Point mutations in a minibinder against a Deinococcus HRDC domain protein

The starting design was a helical minibinder of 93 residues, and modelling gave it no well-defined position on its target, an HRDC domain-containing protein from Deinococcus. All structures and binding effects described here were computed, and none was measured.

Target sequence: MPPPPSRARAKNTAILDRLRGSPLAASPLLAAEAGPPPNPDAAPQVAEALRELRRELSRESGHSAYVVYPNSALEALAQAQPRTLGALRGVPGLGEKRIAAYGERIVNAVNTALGD

Starting binder sequence: SDFDYNFLFSADFDSRNFLMDMAISGLEEAIELGVDKKAAKKLSKEIRKIFKKLGVKTKKQLSKAHKKLKKKAPKEQQKLLSKIFADLMKLLP

Predicted structure:
Amino acid sequence: MPPPPSRARAKNTAILDRLRGSPLAASPLLAAEAGPPPNPDAAPQVAEALRELRRELSRESGHSAYVVYPNSALEALAQAQPRTLGALRGVPGLGEKRIAAYGERIVNAVNTALGD
Amino acid sequence: SDFDYNFLFSADFDSRNFLMDMAISGLEEAIELGVDKKAAKKLSKEIRKIFKKLGVKTKKQLSKAHKKLKKKAPKEQQKLLSKIFADLMKLLP
């Protein structure tokens, strides 16, 4: 069910140009949900967790790992260390379909790798 | 199902790099499976050059990029390249 344009946050494809640089990225609420700044020392641990998750998603979907998310997106996730779905939307390389399909698992893997 | 155009609308991501990044990631995955690392890195640099030069976005441009890269790839890597490009073709209308 696509959301109507007037209710839409960045969930539906029909309004993507109007959403991609707009309320979610600039929202003070989403910035607060991002939590503390990323820890560069933890990036390798987060990257390894995301490699393992990608293997698991690849097996489940039947898609090659690089179709699940390419290494550039994996590295961006490891650097950004998004702890919430809202923070995940700010990471380059992930579109709404991947976020809807894998987003909670990505956030959980990041939080687990960071010790939470 | 659909081409993941939401993937292309990330704030800092140039949509022209989407297919290029996937192709490079496919070669990096092959390194983990035992393909010659030095040759794969050299081919990754060629992928960057050709994808940026052609501005690869369509099946026609992707096919043209594949042909140019096949000429530059050692025969041992041409099968790998064809597999990667077949996967990418499925993502385009």

Each mutant was made from, and compared with, the best design up to that point, called the incumbent. Mutations always refer to the binder.

1. The mutation p.Leu91Thr changed a leucine in helix 4, whose contacts could not be assigned in the undocked starting design. Predicted affinity was higher, and the mutant became the incumbent. The binder now took up a defined position, with Thr91 grazing the target's Val67. A shorter side chain may have fitted this spot more easily, although so light a contact hardly explained the gain.

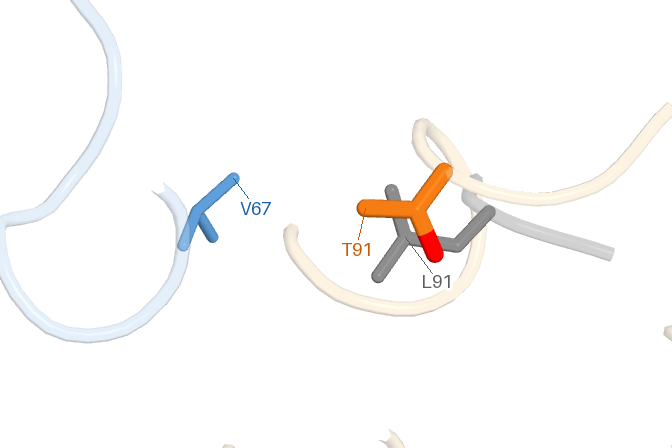
The p.Leu91Thr site beside target Val67, with the old side chain gray, the new one orange and target residues blue. These views use one predicted model apiece and draw its polar contacts as dashes; the text follows the consensus of the predictions, so the two can differ.

2. In p.Ile84Val, a helix 4 residue that lightly touched the target's Tyr66 lost one methylene group. The mutant was predicted to bind much more weakly and was discarded. It had no reliable docking position, suggesting that isoleucine's extra reach toward the aromatic ring mattered.

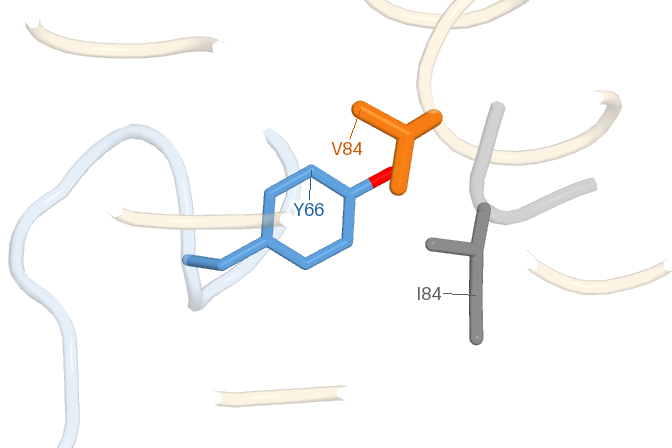
The p.Ile84Val mutation with target Tyr66.

3. Lys83, also in helix 4, formed a hydrogen bond with the target's Ser64 and was replaced in p.Lys83Ile. Predicted binding was reduced, so lysine stayed. No clear arrangement of the complex emerged. Isoleucine has no side-chain donor and presumably left the serine without its partner.

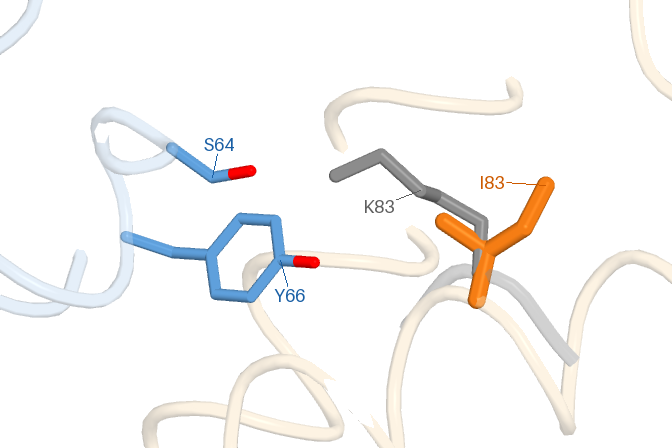
The p.Lys83Ile mutation with target Ser64 and Tyr66.

4. The mutation p.Lys83Asp put a short acid in place of the same lysine, the partner of target Ser64. It was predicted to destabilize the complex greatly and was dropped. The binder's placement became uncertain. Aspartate may have been too short, and it also set a negative charge one helical turn from the binder's own Asp87.

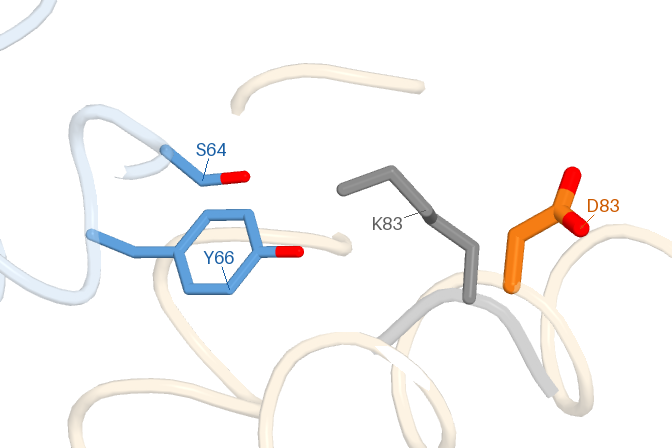
The p.Lys83Asp mutant laid onto the earlier pose, with target Ser64 and Tyr66.

5. With p.Lys83Glu, a longer acid replaced the lysine bonded to target Ser64. Predicted affinity was far lower, and the incumbent stood. Docking was again unresolved. Since added length brought no rescue, and both acids fared worse than isoleucine, negative charge itself seemed unwelcome here.

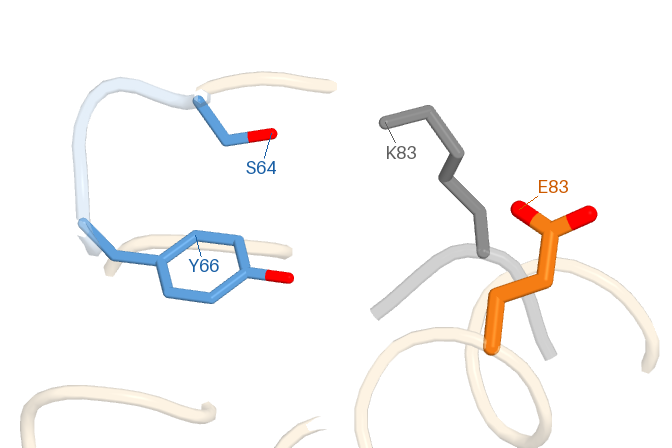
The p.Lys83Glu mutation with target Ser64 and Tyr66.

6. In helix 1, Asp21 rested against the target's Pro70 and hydrogen-bonded to its Ser72; p.Asp21Lys reversed the charge. This was expected to reduce affinity sharply and was not kept. The mutant found no settled position. A long amine probably could not replace a compact carboxylate accepting a bond from the serine hydroxyl.

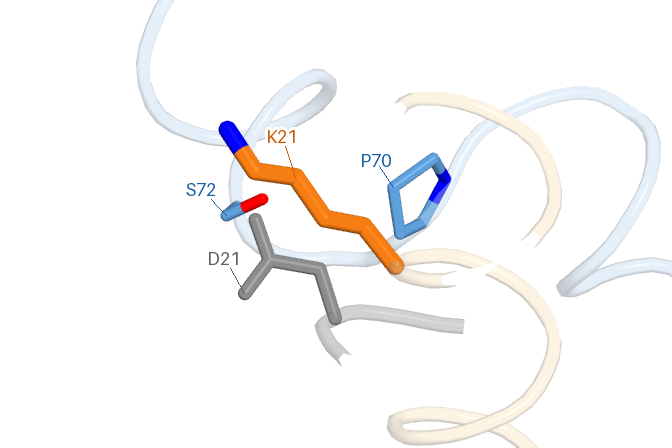
The p.Asp21Lys mutant laid onto the earlier pose, with target Pro70 and Ser72.

7. The mutation p.Glu29Ala shortened a helix 1 side chain that brushed the target's Ala65 and Tyr66. The mutant was predicted to bind far more weakly, and glutamate was retained. No dependable complex was obtained. The faint contacts did not account for so large a loss, though attraction to the target's nearby Arg54 may have contributed.

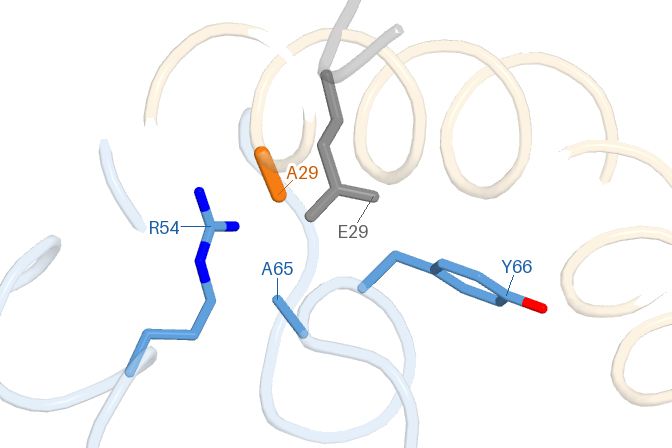
The p.Glu29Ala mutation with target Arg54, Ala65 and Tyr66.

8. Asp87 in helix 4 hydrogen-bonded to the target's Ser64 and Tyr66 and also lay against that tyrosine. Its side chain was removed by p.Asp87Gly. Predicted binding was greatly reduced, and the mutant was rejected. It lacked a defined docking position, probably because glycine supplied none of these interactions and may also have loosened the helix.

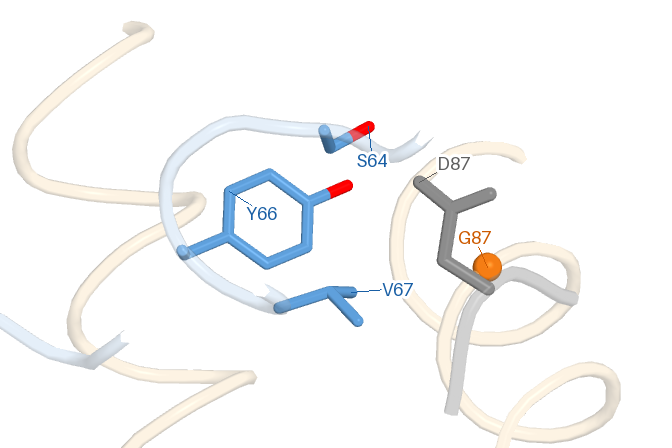
The p.Asp87Gly mutant laid onto the earlier pose, with target Ser64, Tyr66 and Val67.

9. The mutation p.Leu8Met altered a helix 1 residue in marginal contact with the target's Lys97 and Ala101. It was predicted to stabilize the complex and joined p.Leu91Thr in the new incumbent. The binder moved on the target, and Met8 made no persistent contact. Any benefit was therefore likely indirect, perhaps arising from the repositioning.

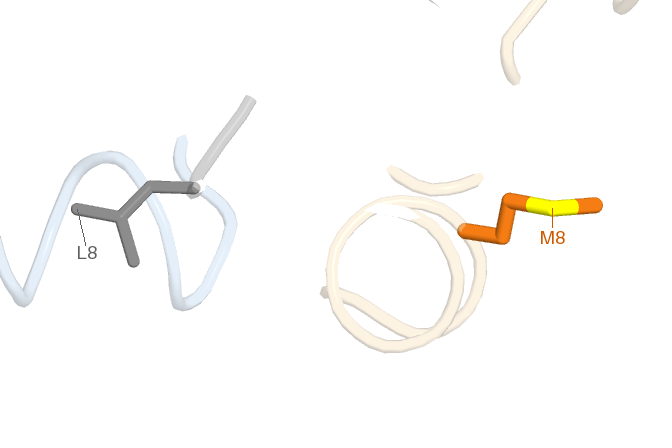
The p.Leu8Met site, with the old binder laid onto the new pose and no target residue near enough to draw.

10. Neighbouring Phe7, which had no lasting contact with the target, gained a hydroxyl in p.Phe7Tyr. Predicted binding was essentially unchanged, and the incumbent was kept. Tyr7 also stayed clear, but the binder shifted: its Met8 packed against target Ala101, its Asp12 formed a salt bridge with target Arg98, and its Asp14 hydrogen-bonded to the backbone of target Gly95. These extra contacts brought no net predicted gain.

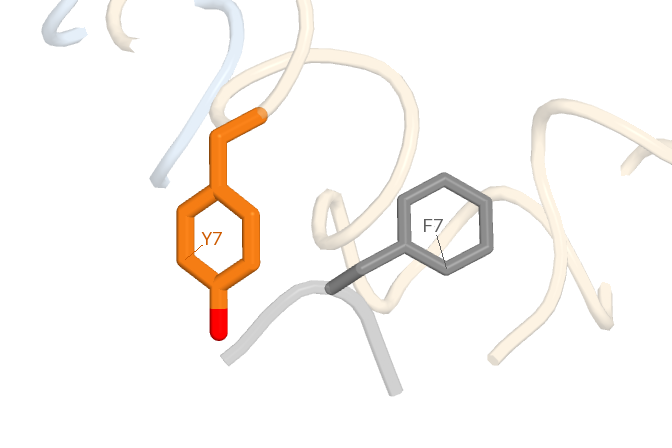
The p.Phe7Tyr site, with the old binder laid onto the new pose and no target residue near enough to draw.

11. Glu28 in helix 1 was hydrogen-bonded to the target's Asn71, and p.Glu28Asp shortened it while preserving its charge. Predicted affinity was lower, so the mutation was set aside. In an altered pose, Asp28 only skimmed Asn71. The bond apparently depended on glutamate's length.

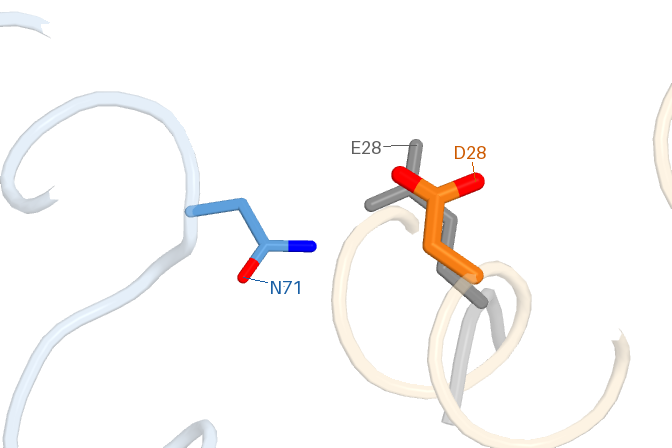
The p.Glu28Asp mutation with target Asn71.

12. The mutation p.Phe18Arg replaced a helix 1 ring that packed against the target's Pro70, Gly93 and Arg98. The mutant was predicted to bind more weakly and was not adopted. The binder shifted, and Arg18 lay close to target Arg98. Repulsion between the two positive charges was a likely cause.

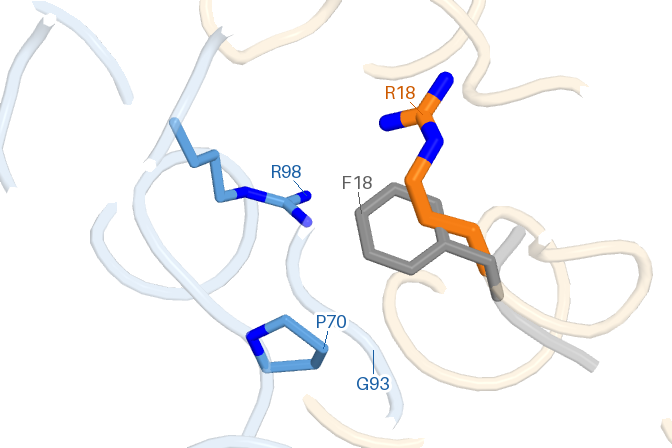
The p.Phe18Arg mutation with target Pro70, Gly93 and Arg98.

13. In p.Glu28Asn, a short, neutral amide replaced the glutamate bonded to target Asn71. A large drop in affinity was predicted, and Glu28 remained. The complex no longer had a clear geometry. Asparagine is about as long as aspartate yet fared worse, suggesting that charge counted as well as reach.

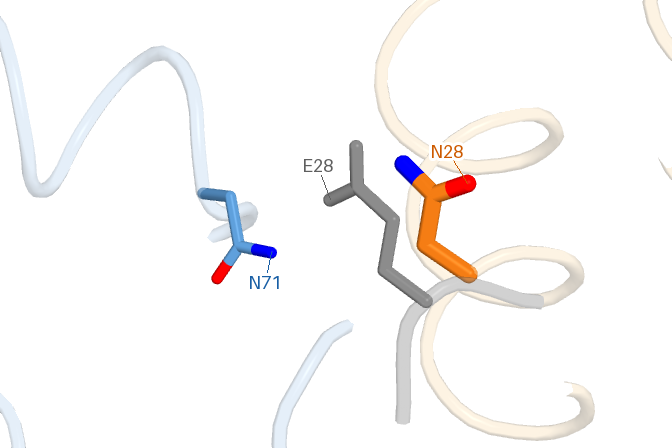
The p.Glu28Asn mutation with target Asn71.

14. The mutation p.Asp87Leu exchanged the partner of target Ser64 and Tyr66 for a nonpolar residue of similar shape. It was predicted to destabilize the complex severely and was discarded. The binder could not be placed reliably. Leucine favors helices and fills the space, so the missing carboxylate was the likely problem.

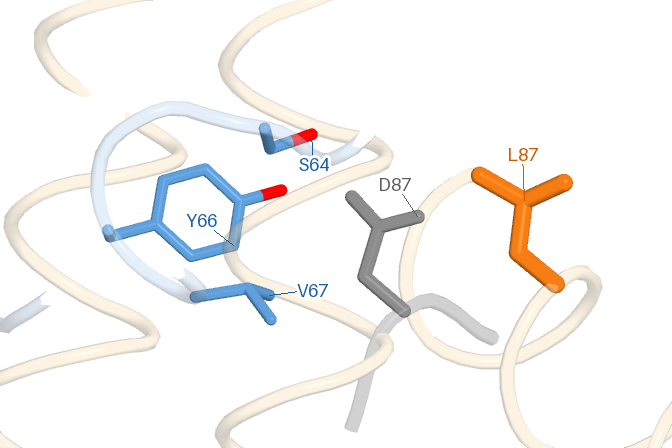
The p.Asp87Leu mutant laid onto the earlier pose, with target Ser64, Tyr66 and Val67.

15. With p.Asp87Pro, proline took the place of the aspartate bonded to target Ser64 and Tyr66. Predicted affinity fell steeply, leaving the incumbent in place. No convincing pose was found. Proline cannot make those side-chain bonds and, lacking a backbone amide hydrogen, may also have distorted helix 4.

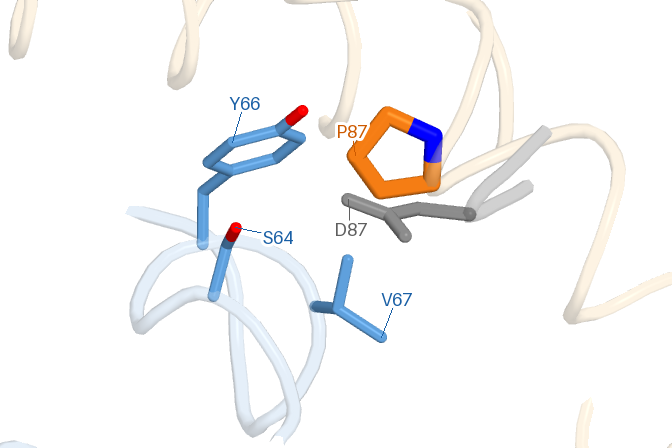
The p.Asp87Pro mutation with target Ser64, Tyr66 and Val67.

16. The mutation p.Ile84Val was repeated in the incumbent carrying Met8, where Ile84 packed more fully against target Tyr66. Predicted binding was again much reduced, and isoleucine stayed. Docking was once more undefined. The same result in two backgrounds supported a need for enough nonpolar bulk to meet the ring.

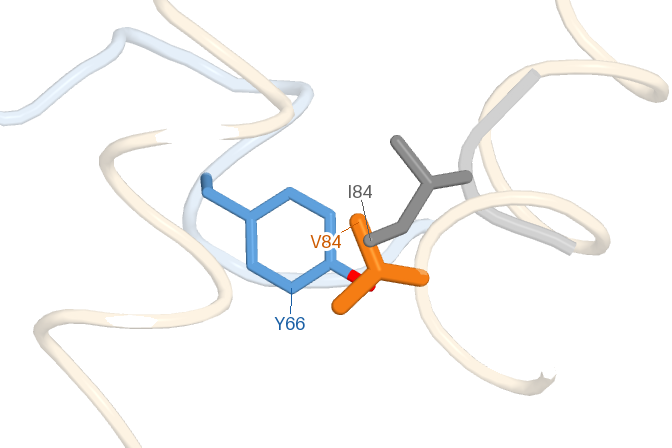
The p.Ile84Val mutation with target Tyr66.

17. In p.Lys83Arg, the residue bonded to target Ser64 kept its positive charge but acquired a guanidinium group. This was expected to reduce affinity and was not carried forward. The binder moved, and Arg83 made only glancing contact with target Ser64 and Tyr66. Charge alone seemed insufficient, and lysine's smaller tip probably suited the hydrogen bond better.

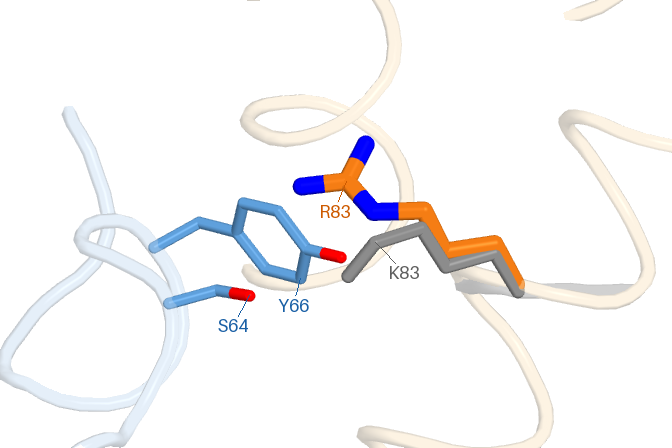
The p.Lys83Arg mutation with target Ser64 and Tyr66, the old binder laid onto the new pose.

18. The mutation p.Asp87Tyr placed an aromatic ring where aspartate had bonded to target Ser64 and Tyr66. The mutant was predicted to bind much more weakly and was rejected. Its position on the target was indeterminate. Tyrosine can form hydrogen bonds, but its hydroxyl probably lay too far out to stand in for the short carboxylate.

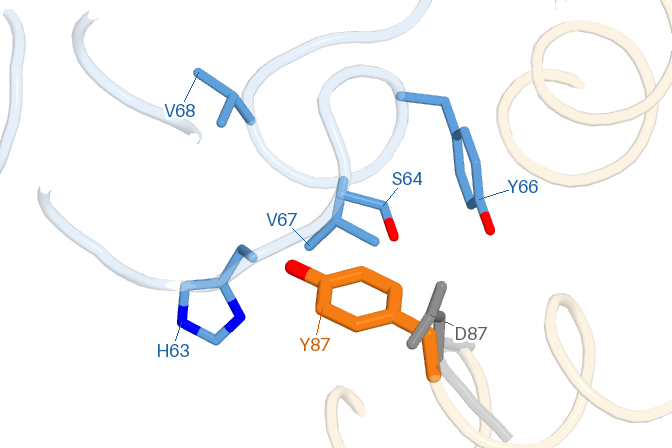
The p.Asp87Tyr mutant laid onto the earlier pose, with target His63, Ser64, Tyr66, Val67 and Val68.

19. In p.Phe18Asp, a small acid replaced the ring lying against target Pro70, Gly93 and Arg98. Predicted affinity was far higher, and the mutant became the incumbent. The pose adjusted, and Asp18 formed a salt bridge with target Arg98. Together with the predicted loss for arginine, this suggested that complementary charge was worth more here than aromatic packing.

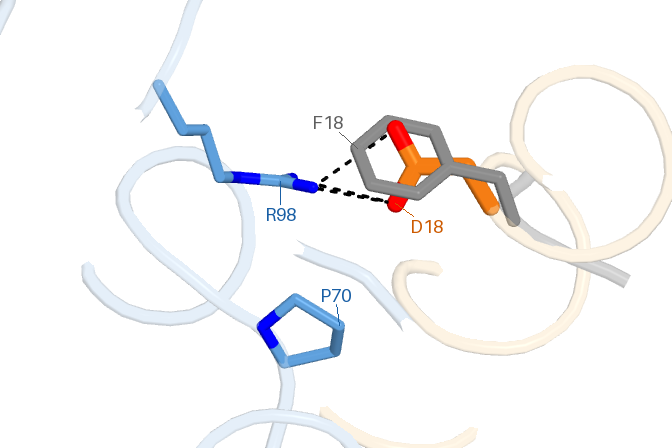
The p.Phe18Asp mutation with target Pro70 and Arg98, the old binder laid onto the new pose.

The best design overall was thus p.Leu8Met/p.Phe18Asp/p.Leu91Thr. It had a well-defined modelled interface and was predicted to bind far more tightly than the starting design.

Final binder sequence: SDFDYNFMFSADFDSRNDLMDMAISGLEEAIELGVDKKAAKKLSKEIRKIFKKLGVKTKKQLSKAHKKLKKKAPKEQQKLLSKIFADLMKTLP

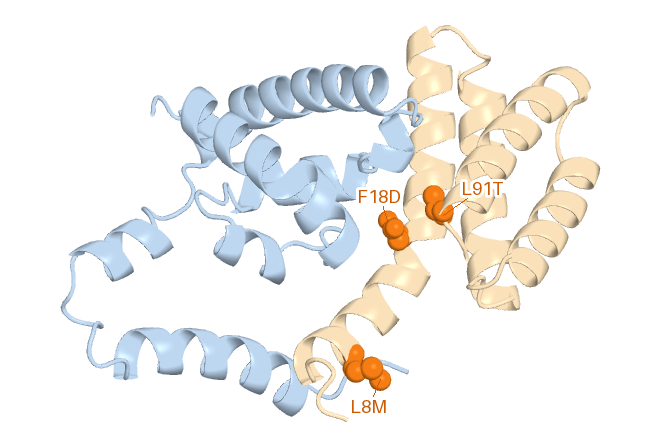
The final complex, with the target pale blue, the binder pale orange and the side chains changed from the start as orange spheres.

Along helix 1, the predictions favored acids matched to their partners: Asp18 for target Arg98, Asp21 for target Pro70 and Ser72, and the longer Glu28 for target Asn71. Three untested binder residues completed this face. Met22 packed against target Tyr66, Val67 and Pro70; Ser25 lay against target Pro70 and Asn71 and bonded to the latter's backbone; and Glu32 formed a salt bridge with target Arg51.

Along helix 4, the predictions favored a precise fit around target Ser64, Tyr66 and Val67: lysine at 83 and aspartate at 87 for hydrogen bonds, isoleucine at 84 against the tyrosine, and threonine at 91 against the valine. Met8 and Glu29 were also preferred, for reasons the contacts left unclear. The predictions argued against positive charge at binder positions 18 and 21, acids at 83, shorter side chains at 28, 29 and 84, and loss of the carboxylate at 87.